Designing a minibinder against a hemerythrin-like protein

A surface leucine sits on a helix of the target, a hemerythrin-like domain-containing protein from Burkholderiales, in a hydrophobic patch bordered by charged side chains. All structures and outcomes here are computed, so each verdict reflects a predicted interface and not a measured affinity.

Target sequence: MEPDSPEADDAVVMLVAQHRRLEELLRRLTGAEAEDRRREALQEAGDELALHLLAEERVFYPAVAGASTEDVLLESLEEHLALKRLVADLLVMDPADTTFGAKAHVLQEQCEHHHEEEEEHLFPKVVLLLPQAHRLDLGREMLREQGRLRRDGAPREALRGQTDAAEPLRAD

Starting minibinder, 80 residues: DDALVRFIELLQESDNPLFRIIGRYLERNADRLGPESVRQLKAVVEAADDNIDGDPEEVDALVQALAAILLRAEDDDDDR

The predicted pose of the binder on its target:
């Protein structure tokens, strides 16, 4: 999908693109051995993951919540908690720690699982249930929320306060 | 049957991520569709011809027609 096409603002198209970007960033993290490379890769992946997860929680999930999506959304929110905990742990670890690579690999695997679950079980329902005009509005709203989070600075740091329990599913 | 399978393959080869998502969903769920839903899907496939990646308004109309058929099929399955 071309970045400047009208379909690029579709929330589902946008989320799939963010999934692919995150998977690339996490490959760079797990492939990094030098401490400065690990630190840089973690900060970049952490920021992108925070923007992605928080836009889903604050904009996308509430807008698509309903009888047919509730169970998948509740599971997705628990998977978000697991990802937030892993990122928070990695952010305070010494990159030279002997377990850093293993924890980064677990983050990568859990993120890929979460993306697969959404793409196989959530996104098809959203595409089938919501008209394109609504998905375009959601995409633009997600971009505004991600912009706000980016302006607040270091979005990865927002996740550190969200590791106690999964976010509740909010109704629109 | 061969036309529906070919259509699912066409969706999954599309540059449009929405069609790839729908194609995967159809591939996983085609065996659960009743005969009426299959007939409706075949009619949509025939009407779509080979313009799946064409005019955006026609693409959206196709997505909505497929969605209506699939949502109806899910409701019938849940009643069993």
């Amino acid at each position: 999908m071309e970045p400047d096409s009208p379909e690029a603002d579709d929330a589902v198209v946008m989320l799939v693109a963010q999934h692919r970007r995150l998977e690339e960033l996490l490959r760079r993290l797990t492939g990094a051995e030098a401490e400065d490379r690990r630190r840089e890769a973690l900060q970049e992946a952490g920021d992108e993951l925070a923007l992605h997860l928080l836009a889903e929680e604050r904009v996308f999930y509430p807008a698509v919540a309903g009888a047919s999506t509730e169970d998948v959304l509740l599971e997705s929110l628990e998977e978000h908690l697991a990802l937030k905990r892993l990122v928070a742990d990695l952010l305070v670890m010494d990159p030279a720690d002997t377990t850093f690579g293993a924890k980064a690999h677990v983050l990568q695997e859990q993120c890929e699982h979460h993306h697969e679950e959404e793409e196989e079980h959530l996104f098809p329902k959203v595409v089938l249930l919501l008209p394109q005009a609504h998905r375009l509005d959601l995409g633009r709203e997600m971009l505004r929320e991600q912009g706000r989070l980016r302006r607040d600075g270091a979005p990865r740091e927002a996740l550190r306060g969200q590791t106690d329990a999964a976010e509740p599913l909010r109704a629109d | 049957d061969d036309a529906l399978v070919r259509f699912i393959e066409l969706l999954q080869e599309s540059d449009n991520p929405l069609f790839r998502i729908i194609g995967r969903y159809l591939e996983r769920n085609a065996d659960r569709l009743g005969p009426e839903s299959v007939r409706q899907l075949k009619a949509v496939v025939e009407a779509a011809d080979d313009n799946i990646d064409g005019d955006p308004e026609e693409v959206d109309a196709l997505v909505q027609a497929l969605a209506a058929i699939l949502l109806r099929a899910e409701d019938d399955d849940d009643d069993r």

On binder helix 2, Pro17 and Leu18 lie against the target around Val13, while Ile21, Ile22 and Tyr25 cover the target's Pro124 and Val127. On binder helix 4, Ala67 and Leu70 meet that surface leucine, target Leu128. Every mutation is made in the binder, and each step is compared with the running best.

What comes of Arg24His, at a helix 2 position with no lasting hold on the target? Predicted binding is unchanged. Histidine finds no partner either, and a new salt bridge from binder Arg28 to target Glu120 brings no evident benefit.

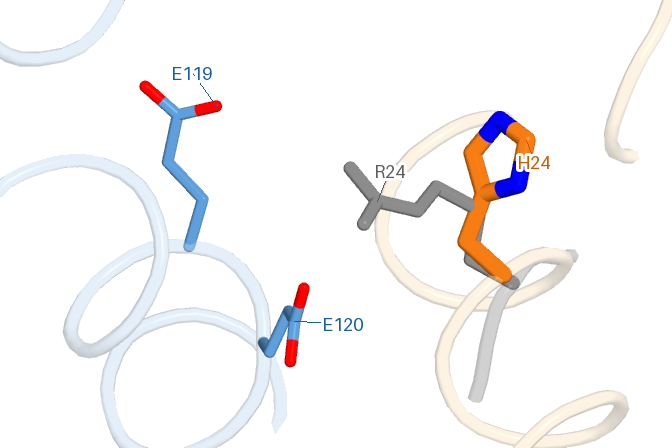
Arg24His near target Glu119 and Glu120, with the old side chain gray, the new one orange and target residues blue. Dashes in these pictures mark polar contacts in a single prediction; a bond that most other predictions lack is treated as absent in the text.

How does Asp60Phe fare on helix 4, where the aspartate only brushes target Gln132? It performs about the same in silico. The ring rests against target Arg135, but that contact apparently adds little.

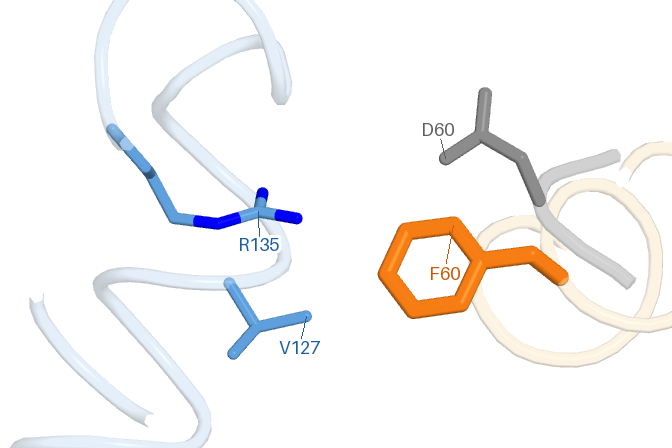
Asp60Phe with target Val127 and Arg135, the old binder overlaid on the new pose.

What about Tyr25His, which replaces a ring lying on target Pro124? Predicted affinity holds level. Histidine leans toward target Glu120, and polar contacts appear elsewhere while binder Ala67 leaves target Leu128, so gains and losses may cancel.

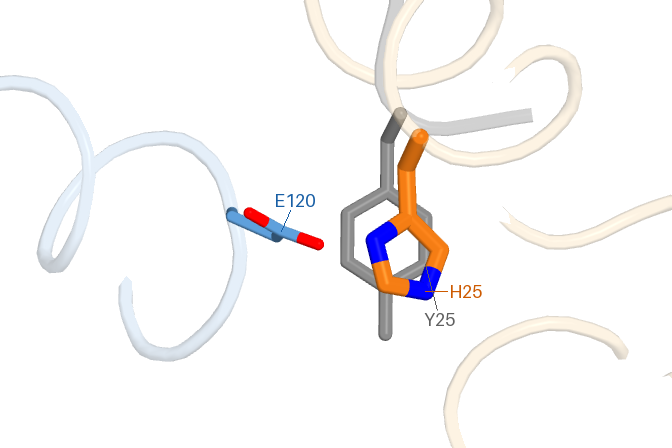
Tyr25His with target Glu120, the old binder overlaid on the new pose.

Does Leu71Val matter, given that this helix 4 leucine touches target Leu129? Predicted binding is unchanged. Valine meets target Leu128 instead, seemingly an even hydrophobic trade in this design.

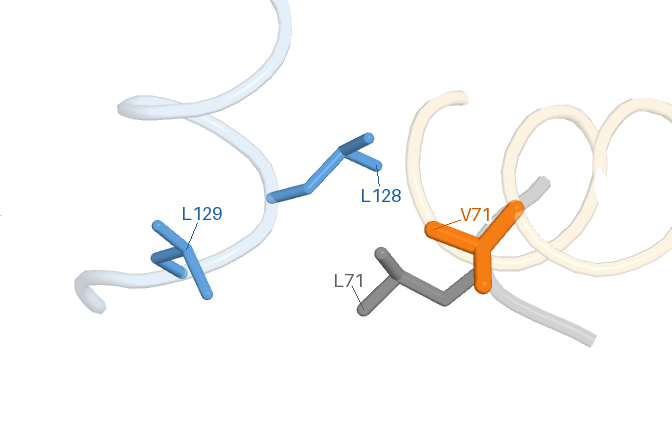
Leu71Val beside target Leu128 and Leu129.

What follows from Ile21Leu, which reshapes a side chain resting on target Pro124? There is neither a predicted gain nor a loss. Leucine settles against target Glu119, and its similar size and greasiness probably let it stand in.

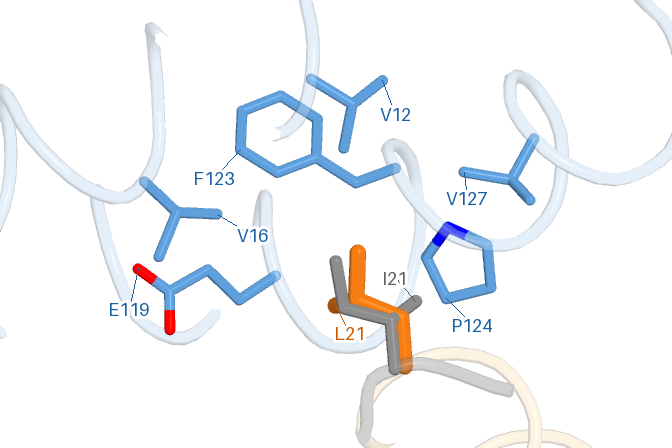
Ile21Leu among target Val12, Val16, Glu119, Phe123, Pro124 and Val127.

How does Asp60Tyr compare with the aspartate that grazes target Gln132? The two are level in silico. Tyrosine lies more fully against that glutamine, but as with phenylalanine, aromatic bulk seems to offer nothing extra.

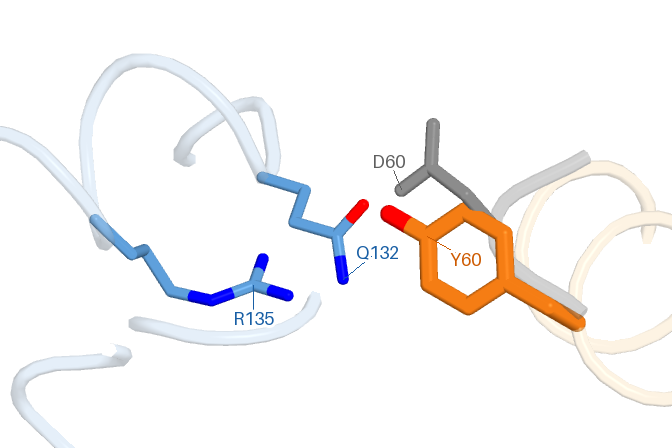
Asp60Tyr beside target Gln132 and Arg135.

What if Leu71Glu puts a charge where leucine meets target Leu129? Predicted binding is unchanged, and the starting design remains the running best. Glutamate keeps no regular contact, suggesting that the position contributes little at this stage.

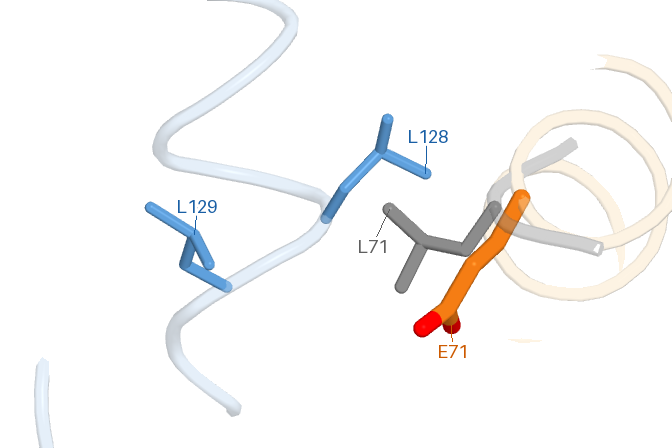
Leu71Glu near target Leu128 and Leu129.

What does Tyr25Ser/Asp60Glu do, replacing both the ring on target Pro124 and the aspartate skimming target Gln132? It brings a large predicted gain and becomes the running best. Binder Glu60 lies along target Gln132 and forms a salt bridge with target Arg135, while binder Ser25 hardly reaches target Glu120. Binder Gln64 also gains a hydrogen bond to the backbone of target Val127. A longer acid and a smaller residue at 25 may seat the helices better, though neither mutation is tested alone.

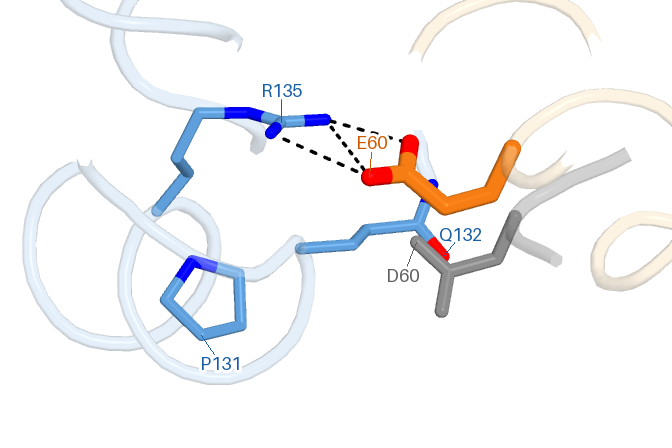
Asp60Glu with target Pro131, Gln132 and Arg135.

What happens with Gln64Arg, where the glutamine hydrogen-bonds to the backbone of target Val127? Predicted affinity increases, and the mutation is carried forward. Arginine bonds to the backbone of target Val127, Leu128 and Leu130 and lies against Leu128. Carbonyls left exposed at the end of a helix suit a positive hydrogen-bond donor, which likely outweighs the nearby like charge of target Arg135.

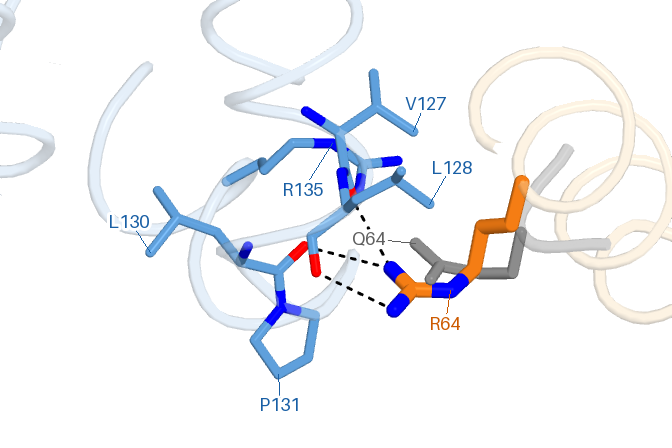
Gln64Arg with target Val127, Leu128, Leu130, Pro131 and Arg135.

How does Ser25Asn/Arg28His fare, when the serine skims target Glu119 and Glu120 and the arginine pairs with Glu120? Predicted binding is unchanged, so neither is kept. Asparagine hydrogen-bonds to the backbone of target Glu119 and rests on Glu120, perhaps making up for the salt bridge that histidine gives up.

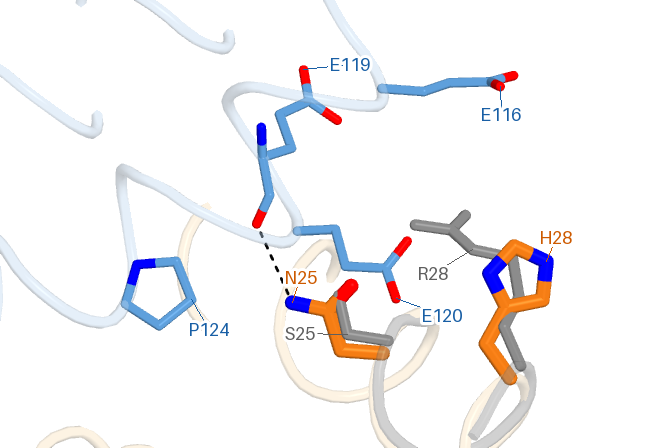
Ser25Asn/Arg28His with target Glu116, Glu119, Glu120 and Pro124.

What is the effect of Leu18Ala/Arg64Met, changing the leucine on target Val12 and Val13 and the arginine at the target's helix end? The predicted loss is large, and the binder can no longer be placed reliably. Alanine offers less hydrophobic surface and methionine cannot supply arginine's hydrogen bonds, so either or both could be responsible.

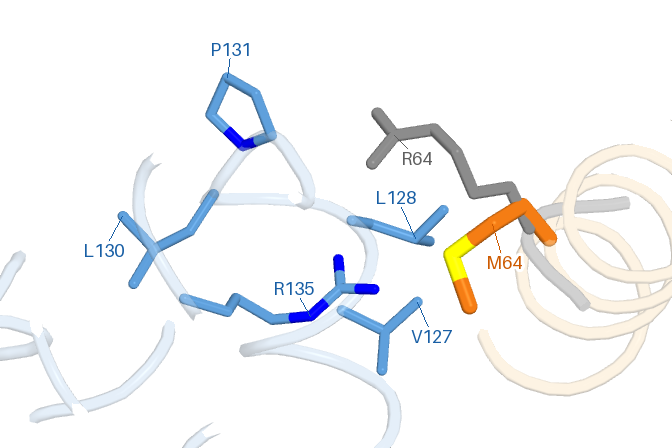
Arg64Met overlaid on the earlier design's pose, with target Val127, Leu128, Leu130, Pro131 and Arg135.

And Ser25Ile, at the serine lightly touching target Glu119 and Glu120? Predicted binding is reduced. Isoleucine presses on target Glu120, while binder Ile21 loses target Phe123 and binder Asp15 and Asn16 lose target Met1. A branched hydrophobic group beside these acids may nudge helix 2 out of place.

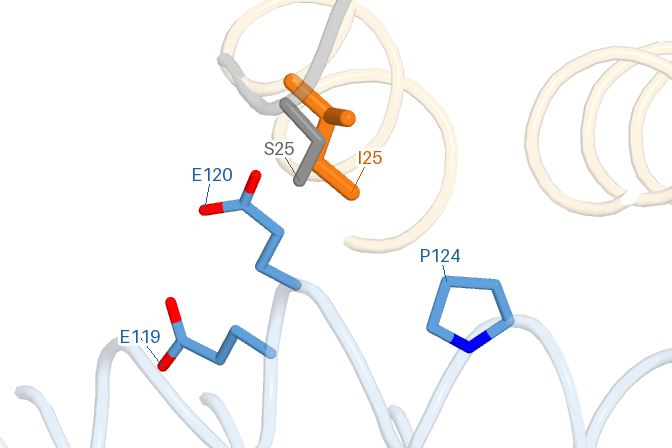
Ser25Ile with target Glu119, Glu120 and Pro124.

What does Leu71Val do now that the leucine lies against target Pro124, Lys125 and Leu128? It outperforms the running best in silico and takes its place. Valine keeps those partners, binder Ala67 reaches target Val127, and binder Glu74 meets target His121 and forms a salt bridge with target Lys125. The shorter side chain plausibly lets helix 4 settle closer. The same mutation makes no difference in the starting design, so its value appears to depend on the surrounding interface.

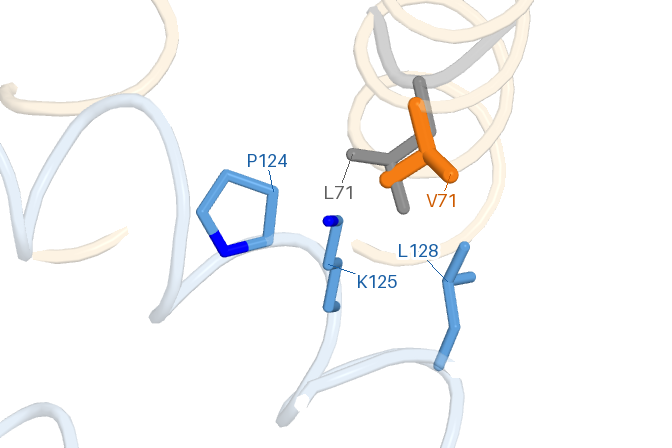
Leu71Val with target Pro124, Lys125 and Leu128.

Where does Pro17Ala/Glu74Asp lead, with the proline touching target Met1, Val13 and Val16 and the glutamate engaging target His121 and Lys125? Predicted affinity decreases. Alanine retains only target Val13, and aspartate keeps a hydrogen bond to target His121 but loses the salt bridge. Both seem too short, though their shares of the loss cannot be separated.

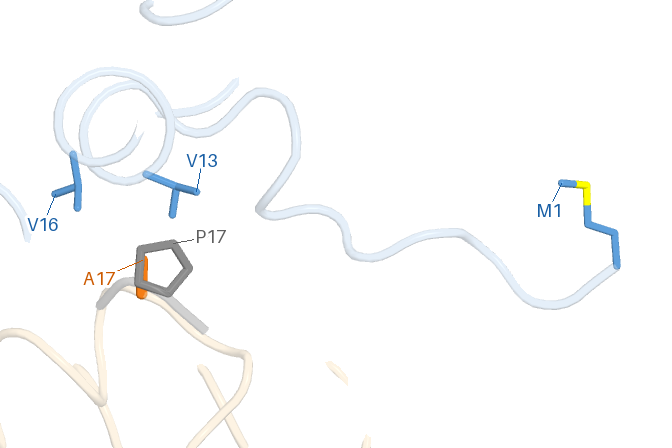
Pro17Ala with target Met1, Val13 and Val16.

Does Ile52Pro make a difference, in a binder loop with no persistent target contact? It underperforms in silico. Proline makes no contact either, but binder Pro56 parts from target Glu7, so a stiffer loop may shift the start of helix 4.

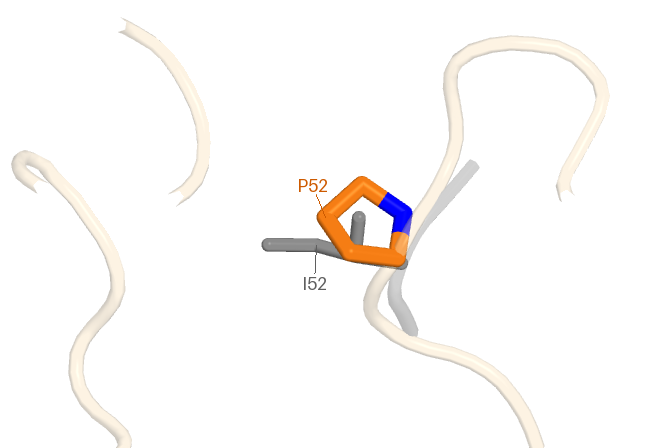
Ile52Pro, with no target residue close enough to draw.

What about Val63Ala/Ala65Gly, where the valine just reaches target Val127 and the alanine has no regular partner? Predicted binding is reduced. The contacts stay the same and do not explain it, although glycine and a smaller hydrophobic side chain could destabilize helix 4.

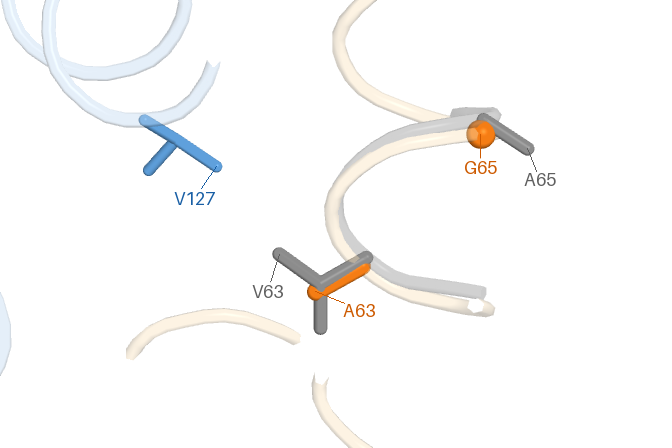
Val63Ala/Ala65Gly near target Val127.

How does Ser25Leu/Ala68Ile turn out, with the serine grazing target Glu120 and the alanine against target Leu128? Predicted affinity decreases sharply. Isoleucine stays on target Leu128 and leucine covers target Glu119 and Glu120, but binder Pro17 loses target Met1 and Val16, and binder Ile21 loses target Glu119. The disturbance of helix 2 recalls Ser25Ile, though crowding at binder position 68 may also contribute.

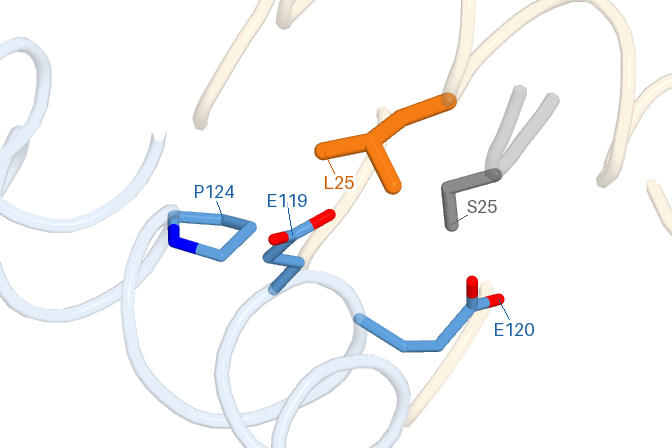
Ser25Leu with target Glu119, Glu120 and Pro124.

The best design overall carries Tyr25Ser/Asp60Glu/Gln64Arg/Leu71Val. It far outperforms the start in silico, and its interface is predicted with confidence.

Final sequence: DDALVRFIELLQESDNPLFRIIGRSLERNADRLGPESVRQLKAVVEAADDNIDGDPEEVEALVRALAAILVRAEDDDDDR

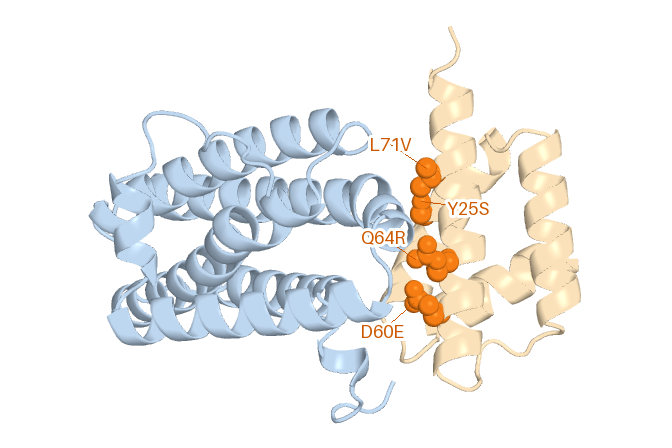
The whole final complex, with the target pale blue, the binder pale orange and side chains that differ from the start as orange spheres.

What, then, does this target want from a binder? The predictions favor two helices with close hydrophobic contacts and polar anchors around them. On binder helix 4, that means arginine at 64 for the backbone at the target's helix end, and glutamates at 60 and 74 long enough to reach target Arg135 and Lys125. Compact binder residues, Ala67, Ala68 and Val71, surround target Leu128. On binder helix 2, hydrophobic Pro17, Leu18 and Ile21 cover the target's Val12, Val13, Val16 and Phe123. A small polar residue at 25 faces the target's acidic patch, where binder Arg28 pairs with target Glu116 and Glu120.

The predictions disfavor a bulky aliphatic residue at binder position 25 and proline at 52. On the less direct evidence of paired mutations, they also argue against trimming positions 17, 18, 63 or 74, giving up the hydrogen bonds at 64, placing glycine at 65 and enlarging 68.